# Designing a minibinder against a GntR family transcriptional regulator

The target is a transcriptional regulator of the GntR family: MIHLDLTSGTPPFTQIKRQIIDQISRGQLPVGEKLPPIRTLAQELGLAVNTVARSYRALEDEGYVVTQGRAGTRVSARAVSKEVALAHHAKAYVAIAREAGASDDEALDAIRAFLKDMP

The starting binder is: SEEDEAFLKIVKEFRPMLREILAAAEGGDDDDDEEYSKLDLIGKKKIKKAYKNAGSPAVKRAYKRAFAWFFGPEALPFLLQ

Co-folded model of the target and the binder:
């Protein structure tokens, strides 16, 4: 389910979060699907328990999962909503624009141009 | 680089140790933050001991990177005290 890349410079909690989001968006983790228990995933990956817990908390804060006490953590119905999908892709776009050195106005103008050109 | 190679070696060396700590742990609630801290402390202490015995500055920097990899950068004060 999760594969960690040691060479990318990306922290493992970020890699875990991104891979789970990708699996949700591709339908590999459907709404209501249970994620592995935090300790189980930490054991599988050879990571600190709190590192995995941080990933699950971030996923919940961003609307991808819900934690229901001892019932564990499941994919939320909100995870496939337009609001969550737009937020996810907008956040990814802003990161790319910042890496490219684009100003806020340049980043916004690029989006406006495609909104005019695309259906 | 020597630091990059040492980083990969340290992570590959200590990942099985973290797995063994978690495999030996008895069941508890997944929402038990105190238990999470106790389990993580075992691994932190073992890596800190190896860090203190490292002889070269490049290897010490690699340990700092590996520690942040396993536990997050907010854990670095434990390593460096």
């Amino acid at each position: 389910m999760i594969h960690l890349d040691l060479t990318s410079g990306t922290p493992p909690f970020t890699q875990i979060k991104r891979q789970i989001i990708d699996q949700i968006s591709r339908g590999q983790l459907p709404v209501g699907e249970k994620l592995p228990p935090i300790r189980t995933l930490a054991q599988e990956l050879g990571l600190a328990v709190n590192t995995v817990a941080r990933s699950y908390r971030a996923l919940e804060d961003e609307g991808y999962v819900v934690t229901q006490g001892r019932a564990g953590t499941r994919v939320s119905a909100r995870a496939v909503s337009k609001e969550v999908a737009l937020a996810h892709h907008a956040k990814a776009y802003v990161a790319i624009a910042r890496e490219a050195g684009a100003s806020d106005d340049e980043a916004l103008d690029a989006i406006r141009a495609f909104l005019k050109d695309m259906p | 680089s020597e630091e990059d190679e040492a980083f990969l070696k340290i992570v590959k060396e200590f990942r099985p140790m973290l797995r063994e700590i978690l495999a030996a742990a008895e069941g508890g609630d997944d929402d038990d933050d105190e238990e999470y801290s106790k389990l993580d402390l075992i691994g932190k202490k073992k890596i800190k001991k190896a860090y203190k015995n490292a002889g070269s500055p490049a290897v010490k920097r690699a340990y700092k990177r590996a520690f942040a990899w396993f536990f997050g950068p907010e854990a670095l004060p434990f390593l460096l005290q």

However plausible they seem, the structures and binding effects described here are computed, not measured.

## Helices 1 and 3 of the binder

With Ala23Ser, predicted binding holds steady. Both alanine and serine only graze the target's Gln43, so the added hydroxyl seems to have little to do. The starting design remains the baseline, the design on which each mutant is built.

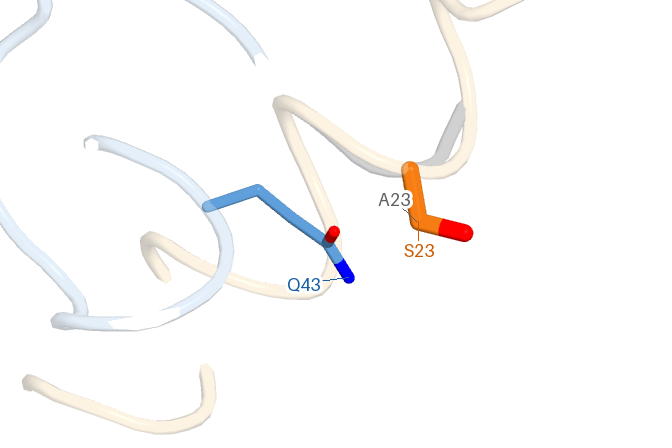
Ala23Ser beside target Gln43, with the old side chain gray, the new one orange and the target blue. Throughout, dashed lines are the polar contacts of just the one model drawn; only those that persist from model to model count as bonds in the text.

The combination of Arg15Phe, Trp69Phe and Phe70Trp has a strongly unfavorable predicted effect. In the baseline, Arg15 hydrogen-bonds to the backbone of target Leu45, Trp69 rests against target Leu4, Leu6, Pro12 and Leu47, and the Phe70 backbone bonds to target Ala48 and Thr51. The mutant cannot be placed reliably on the target, and no single mutation can be blamed.

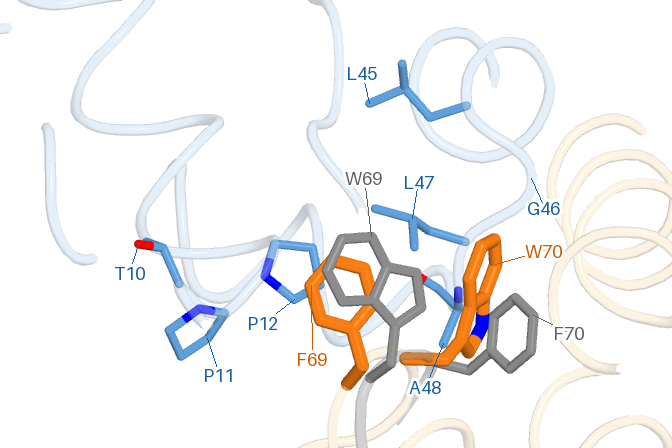
Trp69Phe and Phe70Trp, overlaid on the baseline pose near target Pro12, Leu47 and Ala48.

The modelled interface after Trp69Gln is plausibly far less stable. Of the tryptophan's nonpolar partners, glutamine keeps only target Pro12, and binder Leu8 also loses target Leu6. New contacts from binder Arg15 and Arg19 do not compensate. This hydrophobic patch probably needs the broad indole ring to cover it.

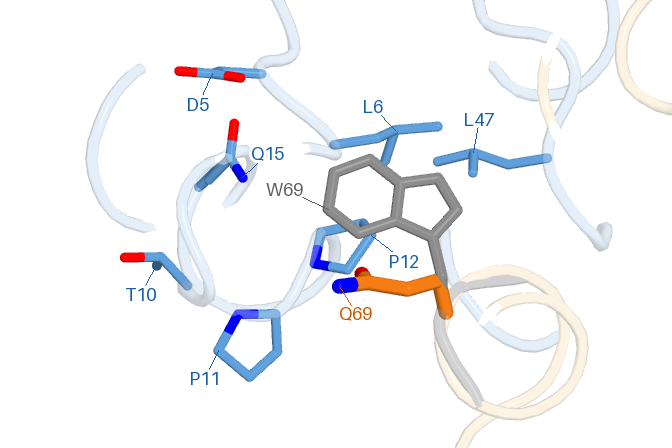
Trp69Gln among target Leu6, Pro12 and Leu47.

## Helix 2 and the preceding loop

With Tyr36Phe, Asp40Ser and Phe71Arg, predicted binding weakens sharply, and the binder sits differently. Residue 36 leaves target Ile38 and Val49 for Leu6, Thr10, Pro11 and Pro12. Residue 40 trades hydrogen bonds with target Val49 and Asn50 for bonds to the backbone of target Leu6, Ser8 and Gly9, while residue 71 moves from target Ala48 to Asp5.

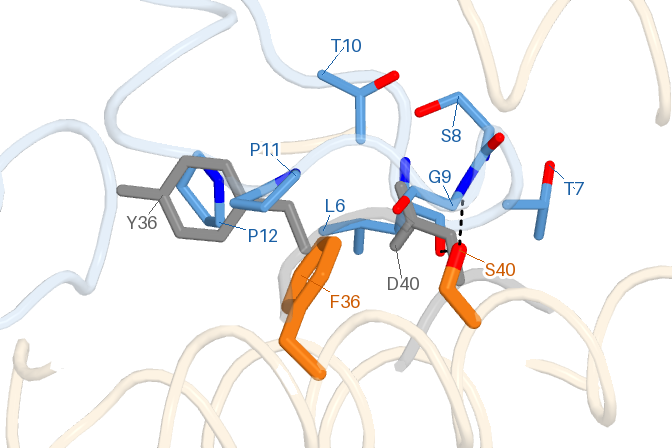
Tyr36Phe and Asp40Ser near target Leu6, Ser8 and Pro12, with the old binder overlaid on the new pose.

Taken alone, Tyr36Phe has a favorable predicted effect. The ring keeps target Ile38 and Val49 and adds Arg39 and Ala53, while binder Asp30 gains contact with target Pro37. Without its hydroxyl, the ring presumably settles better into this largely nonpolar site. The previous loss therefore likely involves Asp40Ser, Phe71Arg or both. Tyr36Phe joins the baseline.

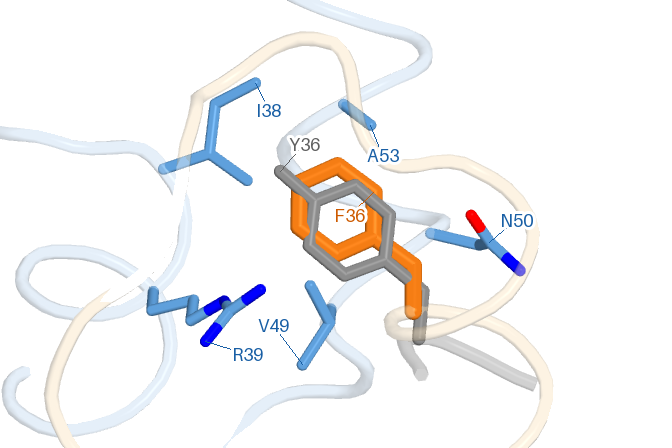
Tyr36Phe among target Ile38, Arg39, Val49 and Ala53.

After Asp30Thr, the modelled interface is about as stable as before. The aspartate lies against target Pro37 and Ile38 and hydrogen-bonds to target Thr73 and the Ile38 backbone, whereas threonine merely brushes target Arg39. New contacts to that arginine from binder Gly28 and Leu39 may offset the loss. The baseline keeps Asp30.

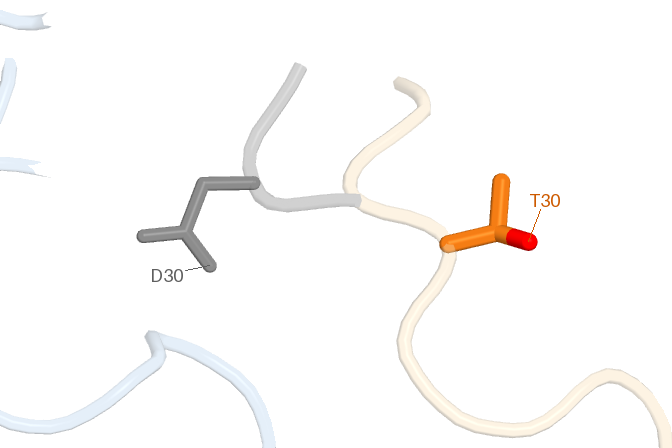
Asp30Thr, with the old binder overlaid on the new pose.

## Along helices 1 and 2 and their neighbors

With Leu8Phe, Arg19Asn and Gly27Leu, predicted binding weakens greatly. Phe8 keeps target Leu6 and adds Thr7, and residue 27 still only skims target Arg39. Asn19 touches target Gln43 but lacks the arginine's hydrogen bond to the target's Glu44 backbone. Binder Arg15 also loses its bond to target Leu45, and binder Leu18 loses target Gly46. Helix 1 may be less well anchored, though the responsible mutation is not isolated.

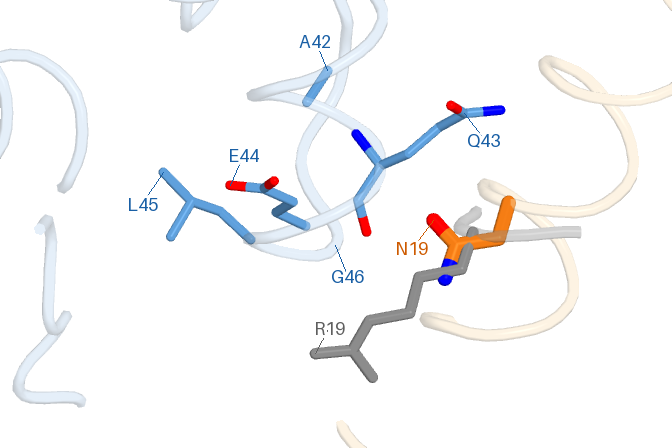
Arg19Asn near target Gln43, Glu44 and Leu45.

The computed effect of Glu35Pro is unfavorable. Neither residue makes a lasting contact with the target, yet binder Asp40 loses a hydrogen bond to target Asn50. Proline restricts the backbone and lacks an amide hydrogen, so it may disturb helix 2 and shift the residues that do make contact.

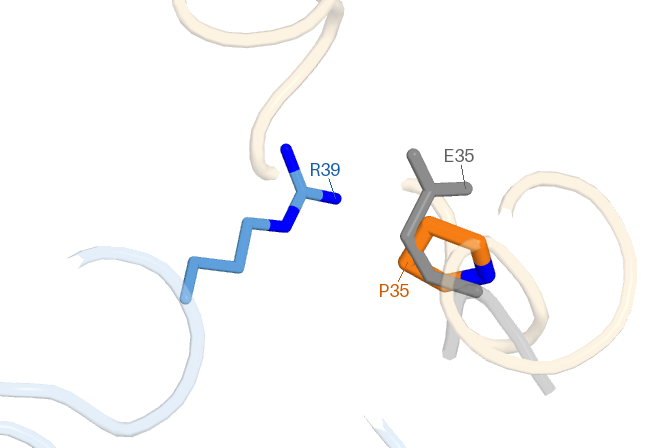
Glu35Pro with target Arg39.

The modelled interface after Arg19Leu, Gly27Phe and Asp30Gln is plausibly much less stable. Leu19 meets target Gln43, but its side chain cannot hydrogen-bond to the target's Glu44 backbone. Phe27 leans on target Arg39, and Gln30 exchanges the aspartate's partners for target Arg70. Binder Lys12, Leu18 and Asp40 also lose packing. Because position 30 tolerates threonine, suspicion falls more on the other two mutations.

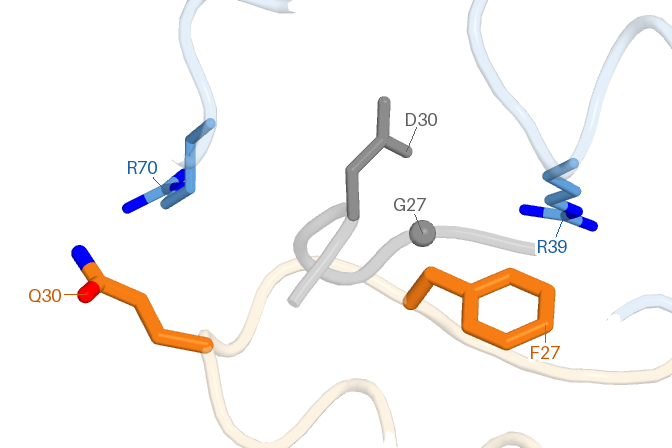
Asp30Gln and Gly27Phe near target Arg39 and Arg70, with the old binder overlaid on the new pose.

With Val11Ile, Ser37Trp and Phe71Trp, expected binding falls steeply, and no dependable arrangement of the complex emerges. In the baseline, Val11 touches target Leu6, Ser37 hydrogen-bonds to target Asn50, and Phe71 touches target Ala48. Every replacement is larger, so crowding is a possible but unconfirmed cause.

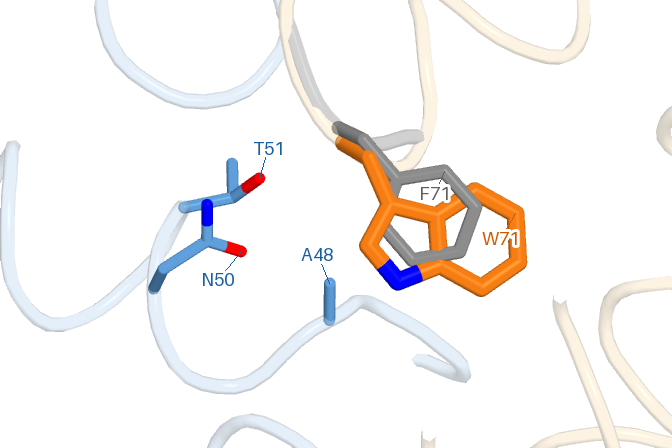
Phe71Trp near target Ala48, Asn50 and Thr51.

For Ala23Gly, the predicted effect is neutral. Like alanine and serine, glycine hardly reaches target Gln43, which suggests that this position contributes little. The baseline keeps alanine.

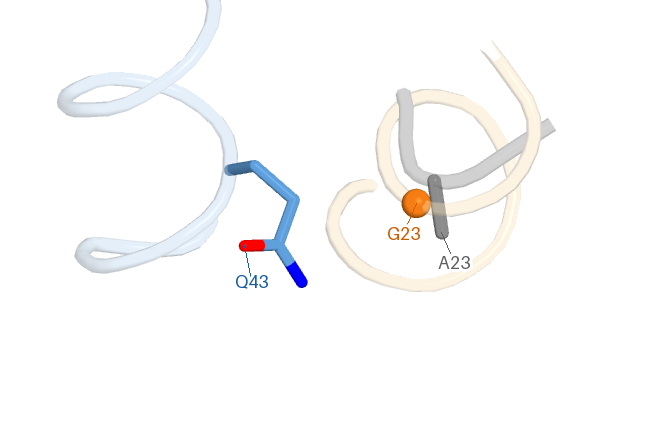
Ala23Gly beside target Gln43.

The interface after Arg15Tyr is predicted to be far less stable, and the binder's placement becomes uncertain. Arg15 lies against target Gly46 and hydrogen-bonds to the backbone of target Leu45, at the end of a helix. A long, flexible, positive donor suits the exposed carbonyls of such a site, and a rigid aromatic ring probably cannot replace it. The earlier mutant containing Arg15Phe fits this reading.

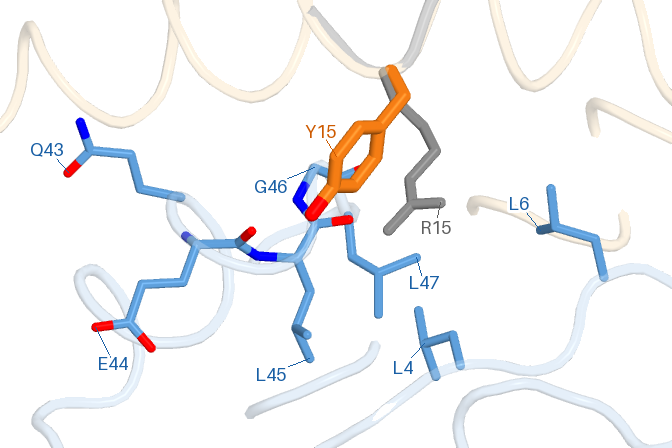
Arg15Tyr, overlaid on the baseline pose near target Leu6, Leu45 and Gly46.

## The loop and the surface around target Val49

With Asp30Glu, predicted binding holds steady. The longer side chain keeps the charge but has no persistent target contact, giving up target Pro37, Ile38 and Thr73. As with threonine, those contacts appear dispensable. The baseline is unchanged.

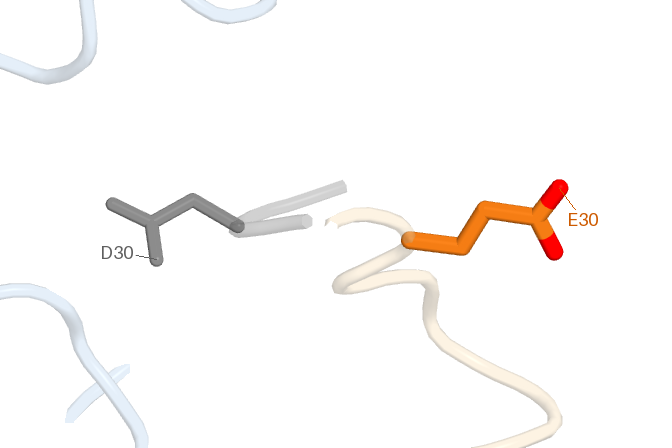
Asp30Glu, with the old binder overlaid on the new pose.

Together, Leu18Met, Leu22Ile and Leu39Ile have a favorable predicted effect. Met18 keeps target Gly46 but gives up target Leu47, which binder Phe70 now touches. Ile22 retains target Ala42, Gln43 and Val49, and Ile39 retains that same valine. The reshaped nonpolar side chains may fit more snugly, but the contacts change too little to explain the gain or credit one mutation. All three enter the baseline.

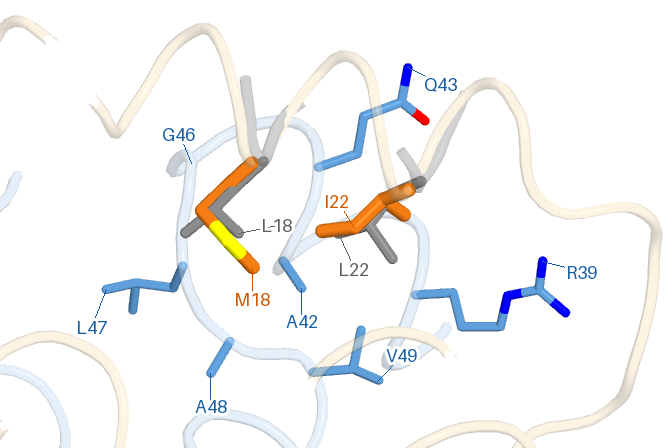
Leu22Ile and Leu18Met near target Ala42, Gln43, Gly46, Leu47 and Val49.

After Phe7Glu, Gly27Glu and Asp29Trp, the modelled interface is plausibly far less stable, with no trustworthy binding geometry. In the baseline, Phe7 and Asp29 only graze target Leu6 and Arg70, respectively, while the Gly27 backbone hydrogen-bonds to target Arg39. Losing glycine may restrict the loop, although the new charge at position 7 or the bulk at position 29 could also matter.

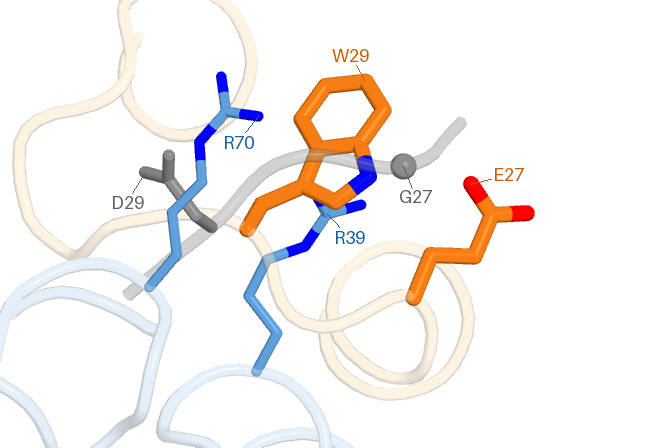
Asp29Trp and Gly27Glu, overlaid on the baseline pose near target Arg39 and Arg70.

With Glu26Arg, Asp40Glu and Phe70Tyr, predicted binding weakens greatly. The Arg26 backbone gains a hydrogen bond to target Arg39, and Tyr70 adds one to the backbone of target Gly46. Glu40 still bonds to target Asn50, but loses the aspartate's bonds to the target backbone and its packing against target Ala48 and Val49. Binder Ser37 also loses target Asn50, and binder Trp69 loses target Leu4. Glutamate may be too long for this site, though it is not tested alone.

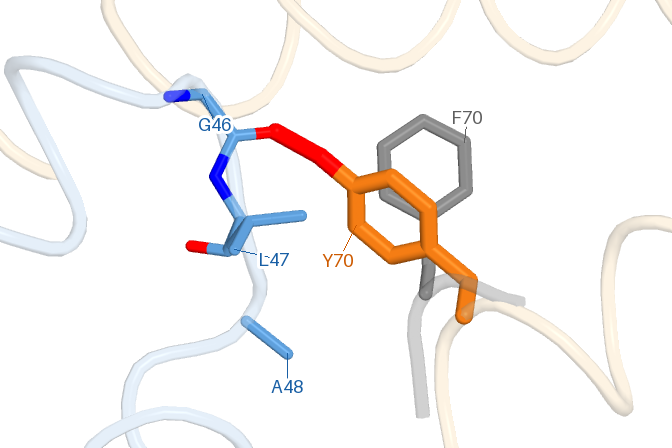
Phe70Tyr beside target Gly46, Leu47 and Ala48.

## The interface as a whole

The best design carries Leu18Met, Leu22Ile, Tyr36Phe and Leu39Ile, and is predicted to bind far better than the starting binder.

Its sequence is: SEEDEAFLKIVKEFRPMMREIIAAAEGGDDDDDEEFSKIDLIGKKKIKKAYKNAGSPAVKRAYKRAFAWFFGPEALPFLLQ

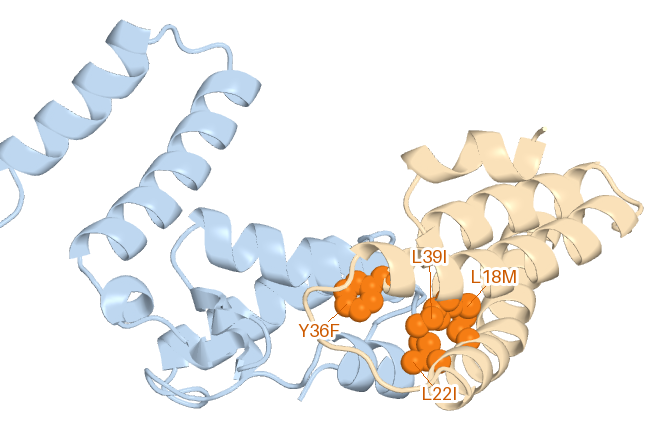
The final complex, with the target pale blue, the binder pale orange and the mutated side chains as orange spheres.

The predictions favor a binder that covers two nonpolar areas. The patch formed by target Leu4, Leu6, Pro12 and Leu47 suits a large aromatic, Trp69, with binder Leu8 and Val11 alongside. The surface around target Val49 prefers phenylalanine to tyrosine at binder position 36, and favors Met18, Ile22 and Ile39 as a set.

They also favor keeping the polar side chains that reach the target's backbone: Arg15 most clearly, and probably Arg19 and the short carboxylate of Asp40. Binder Ser37 adds a hydrogen bond to target Asn50, and binder Glu74 a salt bridge to target Arg54, though neither contribution is isolated. Binder positions 23 and 30 tolerate the single substitutions tried.

The predictions disfavor glutamine at binder position 69, an aromatic ring at 15 and proline at 35. Replacing Gly27, Phe70 or Phe71 in the binder also looks risky, although that evidence comes only from mutants with several changes.